# Side-chain swaps in a minibinder against ribonuclease VapC

The target is ribonuclease VapC from unclassified Betaproteobacteria.

Target sequence: MPISPRTLAATCASASVPGAIVDSGALVAWFNRRDRHHARVRAYLDGFRGELVTTWPVLVETVHLLPTRLGVAFLQWVNAGGVTIHEMPPDSIATIATLVAKYADNAMDVTDASLLWLADRSGVSDMITIDDAHFAAYRTPGGKALRNLI

Starting minibinder: MSKSDKIILFRNLVLYAEAAFQDDDPLSKEEIDAHIEALEELKNDISFPSDEDARDFIDSLIDEFEKRR

Folding the sequences together gives this model.
Amino acid sequence: MPISPRTLAATCASASVPGAIVDSGALVAWFNRRDRHHARVRAYLDGFRGELVTTWPVLVETVHLLPTRLGVAFLQWVNAGGVTIHEMPPDSIATIATLVAKYADNAMDVTDASLLWLADRSGVSDMITIDDAHFAAYRTPGGKALRNLI
Amino acid sequence: MSKSDKIILFRNLVLYAEAAFQDDDPLSKEEIDAHIEALEELKNDISFPSDEDARDFIDSLIDEFEKRR
């Protein structure tokens, strides 16, 4: 079977720049210049050339935490292609439940668990978060740690 | 335009989105015009029609700045 131009191009892009998982705290800090972490997140992301990936729970939490007008801008930016939202099939729910139960003492929520699921499913372990300590204790279902890039 | 170039473009649009939608910082007419001009130039760098969603987003930012003129 011939390799499609899109498949070949994606392979080349993957070889040159790795992707990163972005959490809601980083997105809020990036989109709101009044956030105390804005300068930190912006300084890194201005030069980051990798694909940003995340999950629908992160999208929901980001909109909830942003001022309403900025939340609209954020949703429009996501729709235009600013970050890739990975689909979470219904069978991911069992993994989410297991992770939340496993890390209950760390107060892991569904949003955090969705990022560990994403890391396991995609093989991406690089992360952009303002909360280094929060994610340092977590391991994916496959036993991998996440590495914070900022 | 490469995938990496489009990613960098969308990073820059975050700054414009915040400026357009966070209206509690006053902007002079000259500052608004400069933002609109910069957004128009960014649109010229985007391949169309394959980037219709990006163009539509940039147009929405221009419309928000126009409301503040």
């Amino acid at each position: 079977m011939p390799i499609s131009p899109r498949t070949l191009a994606a392979t080349c892009a993957s070889a040159s720049v790795p992707g990163a998982i972005v959490d809601s705290g980083a997105l809020v800090a990036w989109f709101n210049r009044r956030d105390r972490h804005h300068a930190r997140v912006r300084a890194y992301l201005d030069g980051f050339r990798g694909e940003l990936v995340t999950t629908w729970p992160v999208l929901v939490e980001t909109v909830h935490l942003l001022p309403t007008r900025l939340g609209v801008a954020f949703l429009q930016w996501v729709n235009a292609g600013g970050v890739t939202i990975h689909e979470m099939p219904p069978d991911s729910i069992a993994t989410i439940a297991t992770l939340v139960a496993k890390y209950a003492d760390n107060a892991m929520d569904v949003t955090d668990a969705s990022l560990l699921w994403l890391a396991d499913r995609s093989g991406v372990s690089d992360m952009i978060t303002i909360d280094d300590a929060h994610f340092a204790a977590y391991r994916t279902p496959g036993g991998k740690a996440l590495r914070n890039l900022i | 335009m490469s995938k990496s170039d489009k990613i960098i473009l969308f990073r820059n649009l975050v700054l414009y989105a915040e400026a357009a939608f966070q209206d509690d910082d006053p902007l002079s007419k000259e500052e608004i015009d400069a933002h609109i001009e910069a957004l128009e130039e960014l649109k010229n760098d985007i391949s169309f029609p394959s980037d219709e969603d990006a163009r539509d987003f940039i147009d929405s930012l221009i419309d928000e700045f126009e409301k503040r003129r």

All structures and binding effects described here were predicted by computer, not measured.

## Step 1: D24Q/E64R

With D24Q/E64R, the binder was predicted to bind less tightly than the parent sequence (the best design so far). Its loop residue Asp24 had formed a salt bridge with target Arg34, and Glu64, in helix 3, another with target Arg69. The variant could not be placed reliably on the target. Losing acids that faced arginines probably hurt, though neither swap was tested alone.

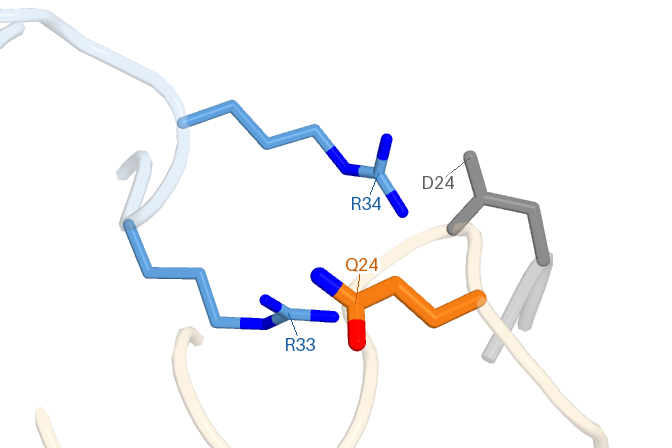
D24Q, overlaid on the parent's pose near target Arg33 and Arg34, with the old side chain gray, the new one orange and target residues blue. These views use one predicted model apiece and draw its polar contacts as dashes; the text follows the consensus of the predictions, so the two can differ.

## Step 2: R11E

Following R11E, predicted binding fell sharply. Arg11, in helix 1, had packed against target Trp30 and Leu52 and hydrogen-bonded to the backbone of target Gly50. No dependable binding arrangement emerged, perhaps because glutamate is shorter and cannot donate that bond.

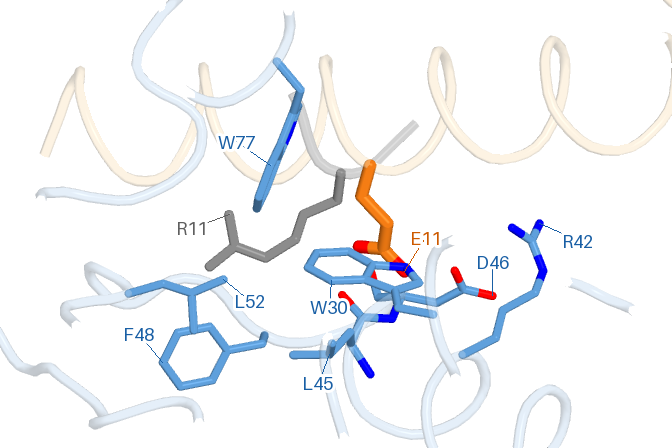
R11E with target residues including Trp30, Asp46 and Leu52.

## Step 3: R68L

The R68L variant was predicted to bind far worse, and its position on the target was uncertain. Arg68, near the end of helix 3, had made no stable contact with the target, so the contacts did not explain the loss.

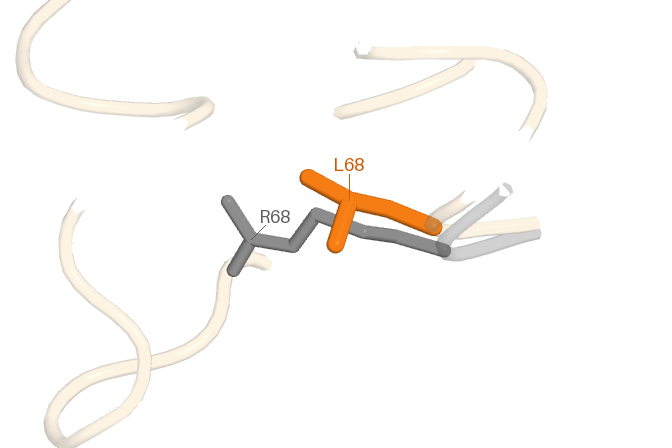
R68L overlaid on the parent's pose, with no target residue close enough to draw.

## Step 4: F21R

The F21R variant's affinity was estimated to be lower than the parent's. Phe21, in helix 1, had rested against target Arg69 and Ala73 and made a backbone hydrogen bond with Arg69. The new complex was poorly defined. Arginine would remove a flat, nonpolar surface and put positive charge beside a target arginine.

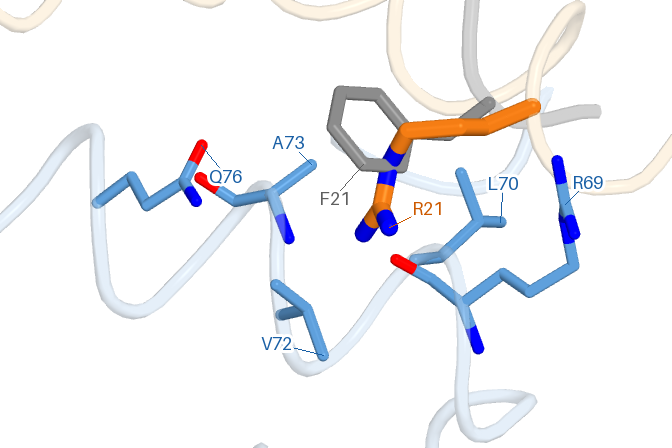
F21R overlaid on the parent's pose beside target Arg69, Leu70 and Ala73.

## Step 5: I8V/E64F

In this model, I8V/E64F weakened binding. Ile8, in helix 1, had packed against target Arg49, while Glu64 had paired with target Arg69. Valine offers less surface and phenylalanine cannot form a salt bridge. Either could have mattered, and the variant gave no trustworthy placement to examine.

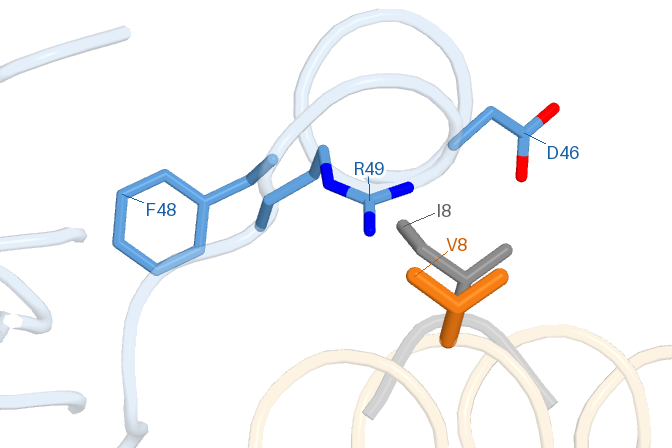
I8V near target Asp46, Phe48 and Arg49.

## Step 6: N12K

With N12K, the binder appeared to bind more tightly in the prediction. Neither asparagine nor lysine at this helix 1 position touched the target consistently. Lysine favors helices more than asparagine does, so the benefit may have arisen within the binder. This variant became the parent sequence.

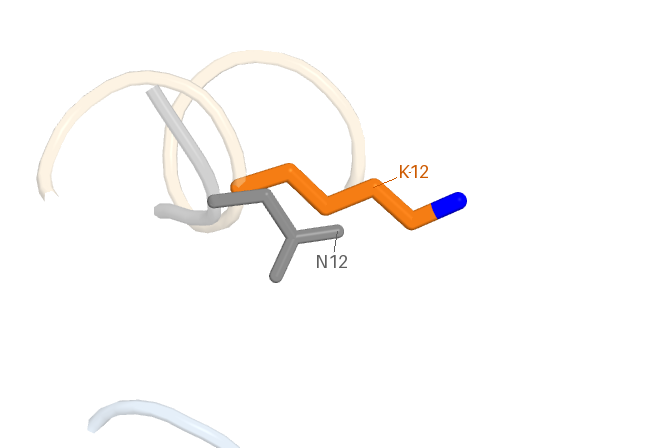
N12K, with no target residue within drawing range.

## Step 7: I8W

Following I8W, the binder was expected to bind far less tightly. Trp8 kept isoleucine's contact with target Arg49 and also reached target Asp46, while binder Arg11 gained packing against target Phe48. However, binder Ile7 lost contact with target Arg49, and binder Gln22 with target Leu70. The bulky ring may have unsettled the fit.

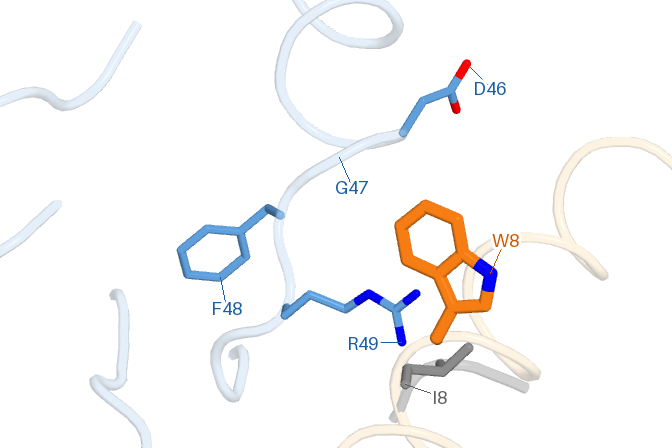
I8W beside target Asp46, Phe48 and Arg49.

## Step 8: D23S

The D23S variant bound much worse in the model and had no reliable placement. Loop residue Asp23 lacked a stable target contact in this parent, leaving the cause unclear. It had formed a salt bridge with target Arg69 in the starting design, so its charge may still have helped.

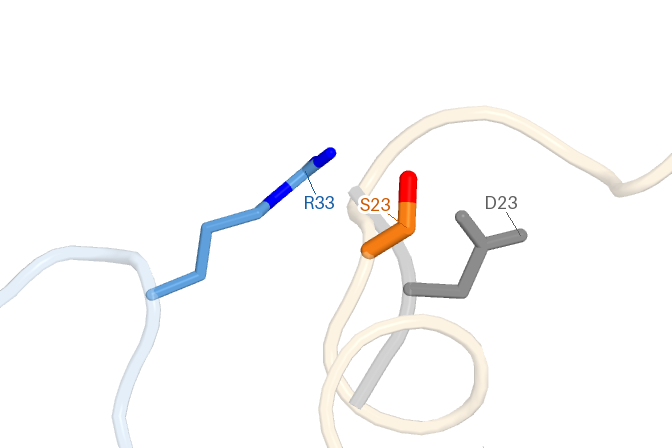
D23S overlaid on the parent's pose near target Arg33.

## Step 9: V14I

The V14I variant's estimated affinity was below the parent's. Val14, in helix 1, had nestled against target Trp30, Phe31 and Trp77, and isoleucine touched the same residues. The contacts gave no explanation, though this aromatic cluster may have had little room for an extra carbon.

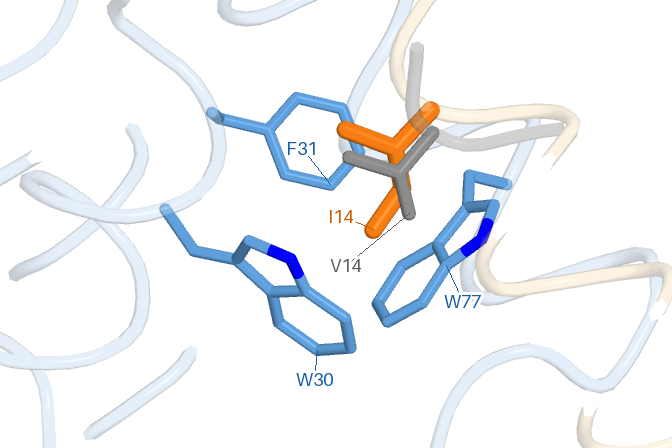
V14I among target Trp30, Phe31 and Trp77.

## Step 10: F21L

In this model, F21L left the binder far worse at binding. Phe21 had lain against target Arg69 and Ala73, whereas the leucine variant could not be positioned with confidence. Together with step 4, this suggested that the site suited an aromatic ring and that hydrophobicity alone was insufficient.

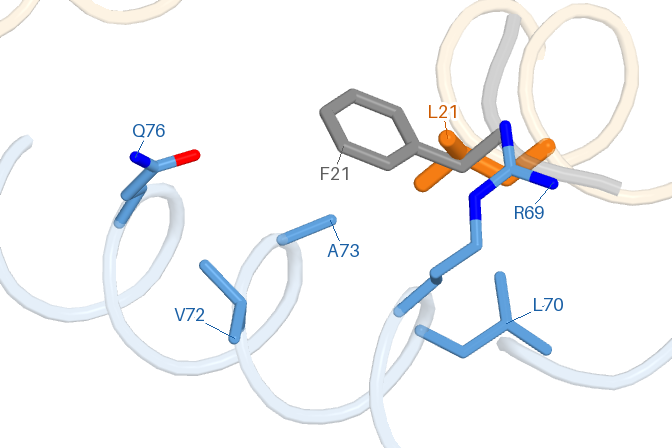
F21L beside target Arg69, Leu70 and Ala73.

## Step 11: L15D/F21L

With L15D/F21L, predicted binding was much weaker. Leu15, in helix 1, had packed against target Arg42, and Phe21 against target Arg69 and Ala73. Aspartate might have paired with Arg42, but the complex was too uncertain to tell. F21L alone had already caused a large predicted loss, so the effect of L15D remained unknown.

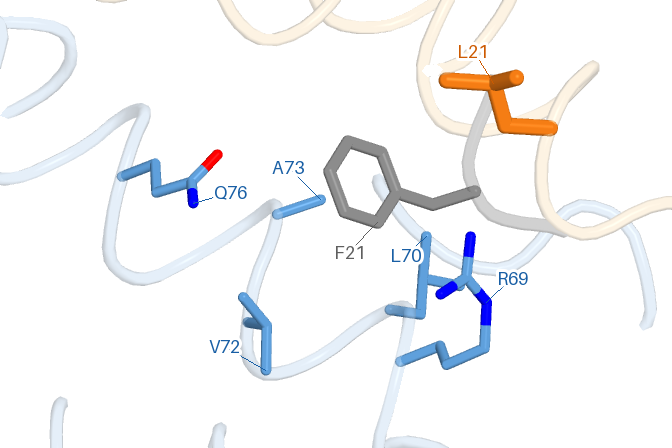
F21L from the L15D/F21L variant, overlaid on the parent's pose near target Arg69, Leu70 and Ala73.

## Step 12: L15A

Following L15A, the binder was expected to hold the target more tightly. Leucine had packed against target Arg42, which alanine only grazed, and binder Gln22 lost its contact with target Leu70. Fewer contacts did not account for the gain, but a small, helix-favoring residue may have eased crowding near Arg42. The parent sequence now carried N12K/L15A.

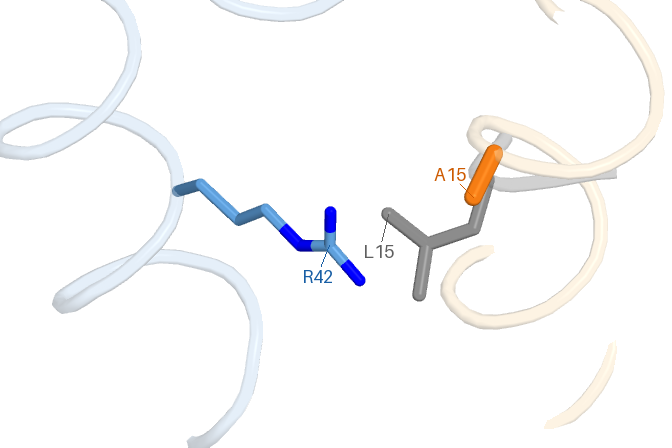
L15A opposite target Arg42.

## Step 13: R11W

The R11W variant was predicted to bind far worse and yielded no credible complex. Arg11 had packed against target Trp30 and Leu52 and hydrogen-bonded to the backbone of target Phe48 and Gly50. As in step 2, the replacement probably could not match arginine's combination of long reach and a tip rich in hydrogen-bond donors.

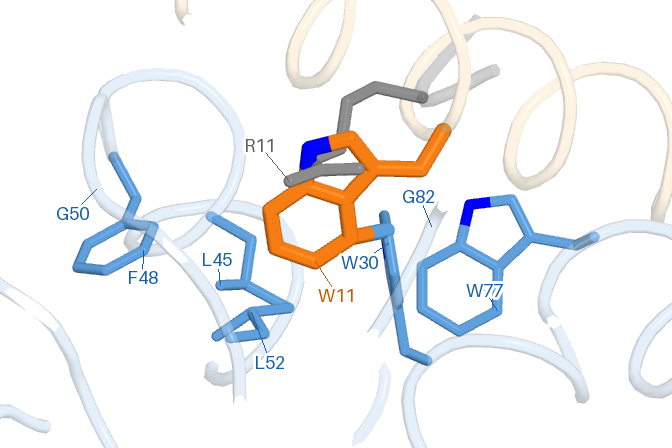
R11W with target residues including Trp30, Phe48, Gly50 and Leu52.

## Step 14: F48E/S60Y

The F48E/S60Y variant's affinity was estimated to be higher than the parent's. Binder position 48, in a loop, made no lasting target contact before or after. In helix 3, Ser60 had only brushed target Gln76, whereas Tyr60 packed against both Gln76 and Ala73.

Elsewhere, binder Gln22 gained a hydrogen bond to target Asn32. Binder Phe21 picked up target Leu70 but lost target Val72 and its backbone bond with target Arg69. Tyrosine's broad ring may have covered the target helix better, but neither swap was isolated. Both joined the parent sequence.

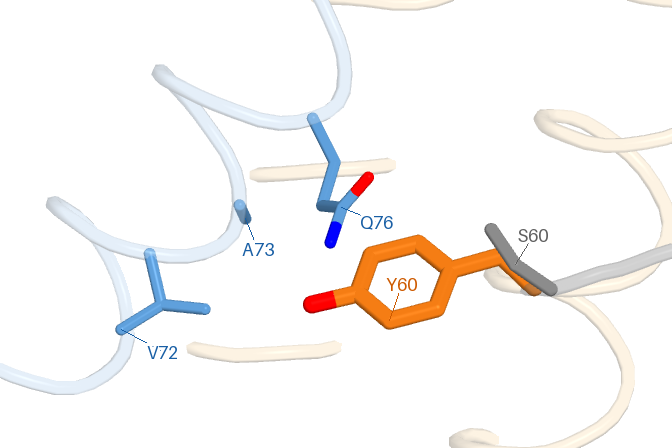
S60Y beside target Val72, Ala73 and Gln76.

## Step 15: Y16A/S28T

In this model, Y16A/S28T reduced binding. Neither position 16, in helix 1, nor position 28, in a loop, touched the target consistently with either side chain. Binder Gln22 nevertheless lost its hydrogen bond to target Asn32, hinting at an indirect shift that could not be assigned to one swap.

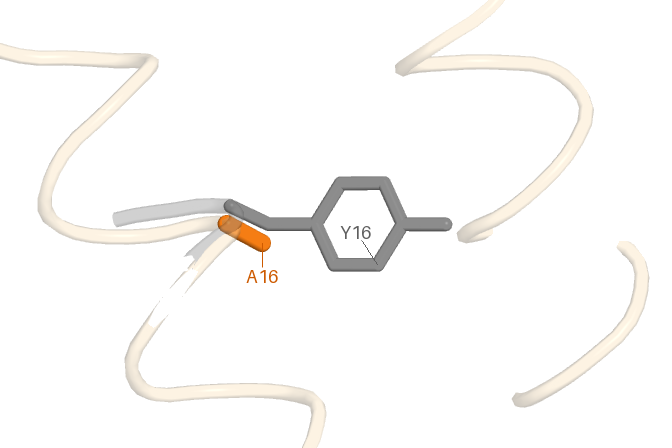
Y16A, with no target residue near enough to show.

## Step 16: I8W

With I8W in the updated parent sequence, the binder was predicted to bind less tightly. Trp8 packed against target Arg49, as isoleucine had, but distant contacts changed. Binder Gln22 and Asp24 gained contacts with target Arg33, while Gln22 lost its hydrogen bond to target Asn32.

Binder Asp23 also stopped packing against target Arg69, binder Asp25 lost its salt bridge with target Arg34, and binder Arg68 came close to the like-charged target Arg69. As in step 7, the larger side chain may have disturbed the wider interface.

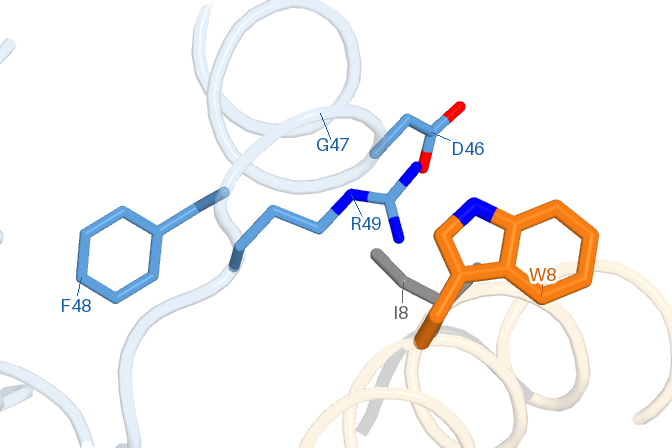
I8W in the updated parent, near target Asp46, Phe48 and Arg49.

## What the predictions favored

The best design came from step 14 and carried N12K/L15A/F48E/S60Y. It was predicted to bind far better than the starting design, with a confidently modelled interface.

Final sequence: MSKSDKIILFRKLVAYAEAAFQDDDPLSKEEIDAHIEALEELKNDISEPSDEDARDFIDYLIDEFEKRR

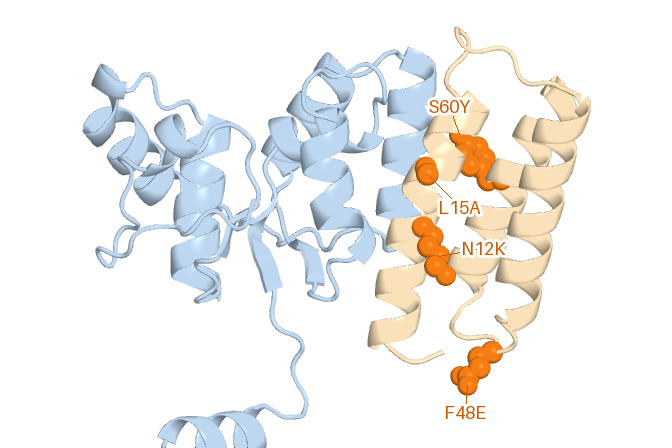
The final complex, with the target pale blue, the binder pale orange and side chains that differ from the start as orange spheres.

The predictions favored a closely fitted helix 1. Binder Arg11 supplied the reach to pack against target Trp30 and Leu52 while bonding to the target backbone. Compact Val14 suited target Trp30, Phe31 and Trp77, and aromatic Phe21 covered target Arg69, Leu70 and Ala73. Isoleucine was preferred to tryptophan at position 8, alanine to leucine at 15, and lysine to asparagine at 12, away from the contacts.

Binder Phe10, Phe57 and Tyr60 added aromatic packing along the target stretch from Ala73 to Gly82, although the first two were never varied and Tyr60 arrived together with Glu48. Acids at binder positions 23, 24, 25 and 64 complemented target Arg33, Arg34 and Arg69.

The predictions argued against replacing binder Arg11 or Phe21, enlarging positions 8 or 14, or removing acids that faced the target's arginines. They also favored keeping binder Arg68, even though it had no stable contact with the target.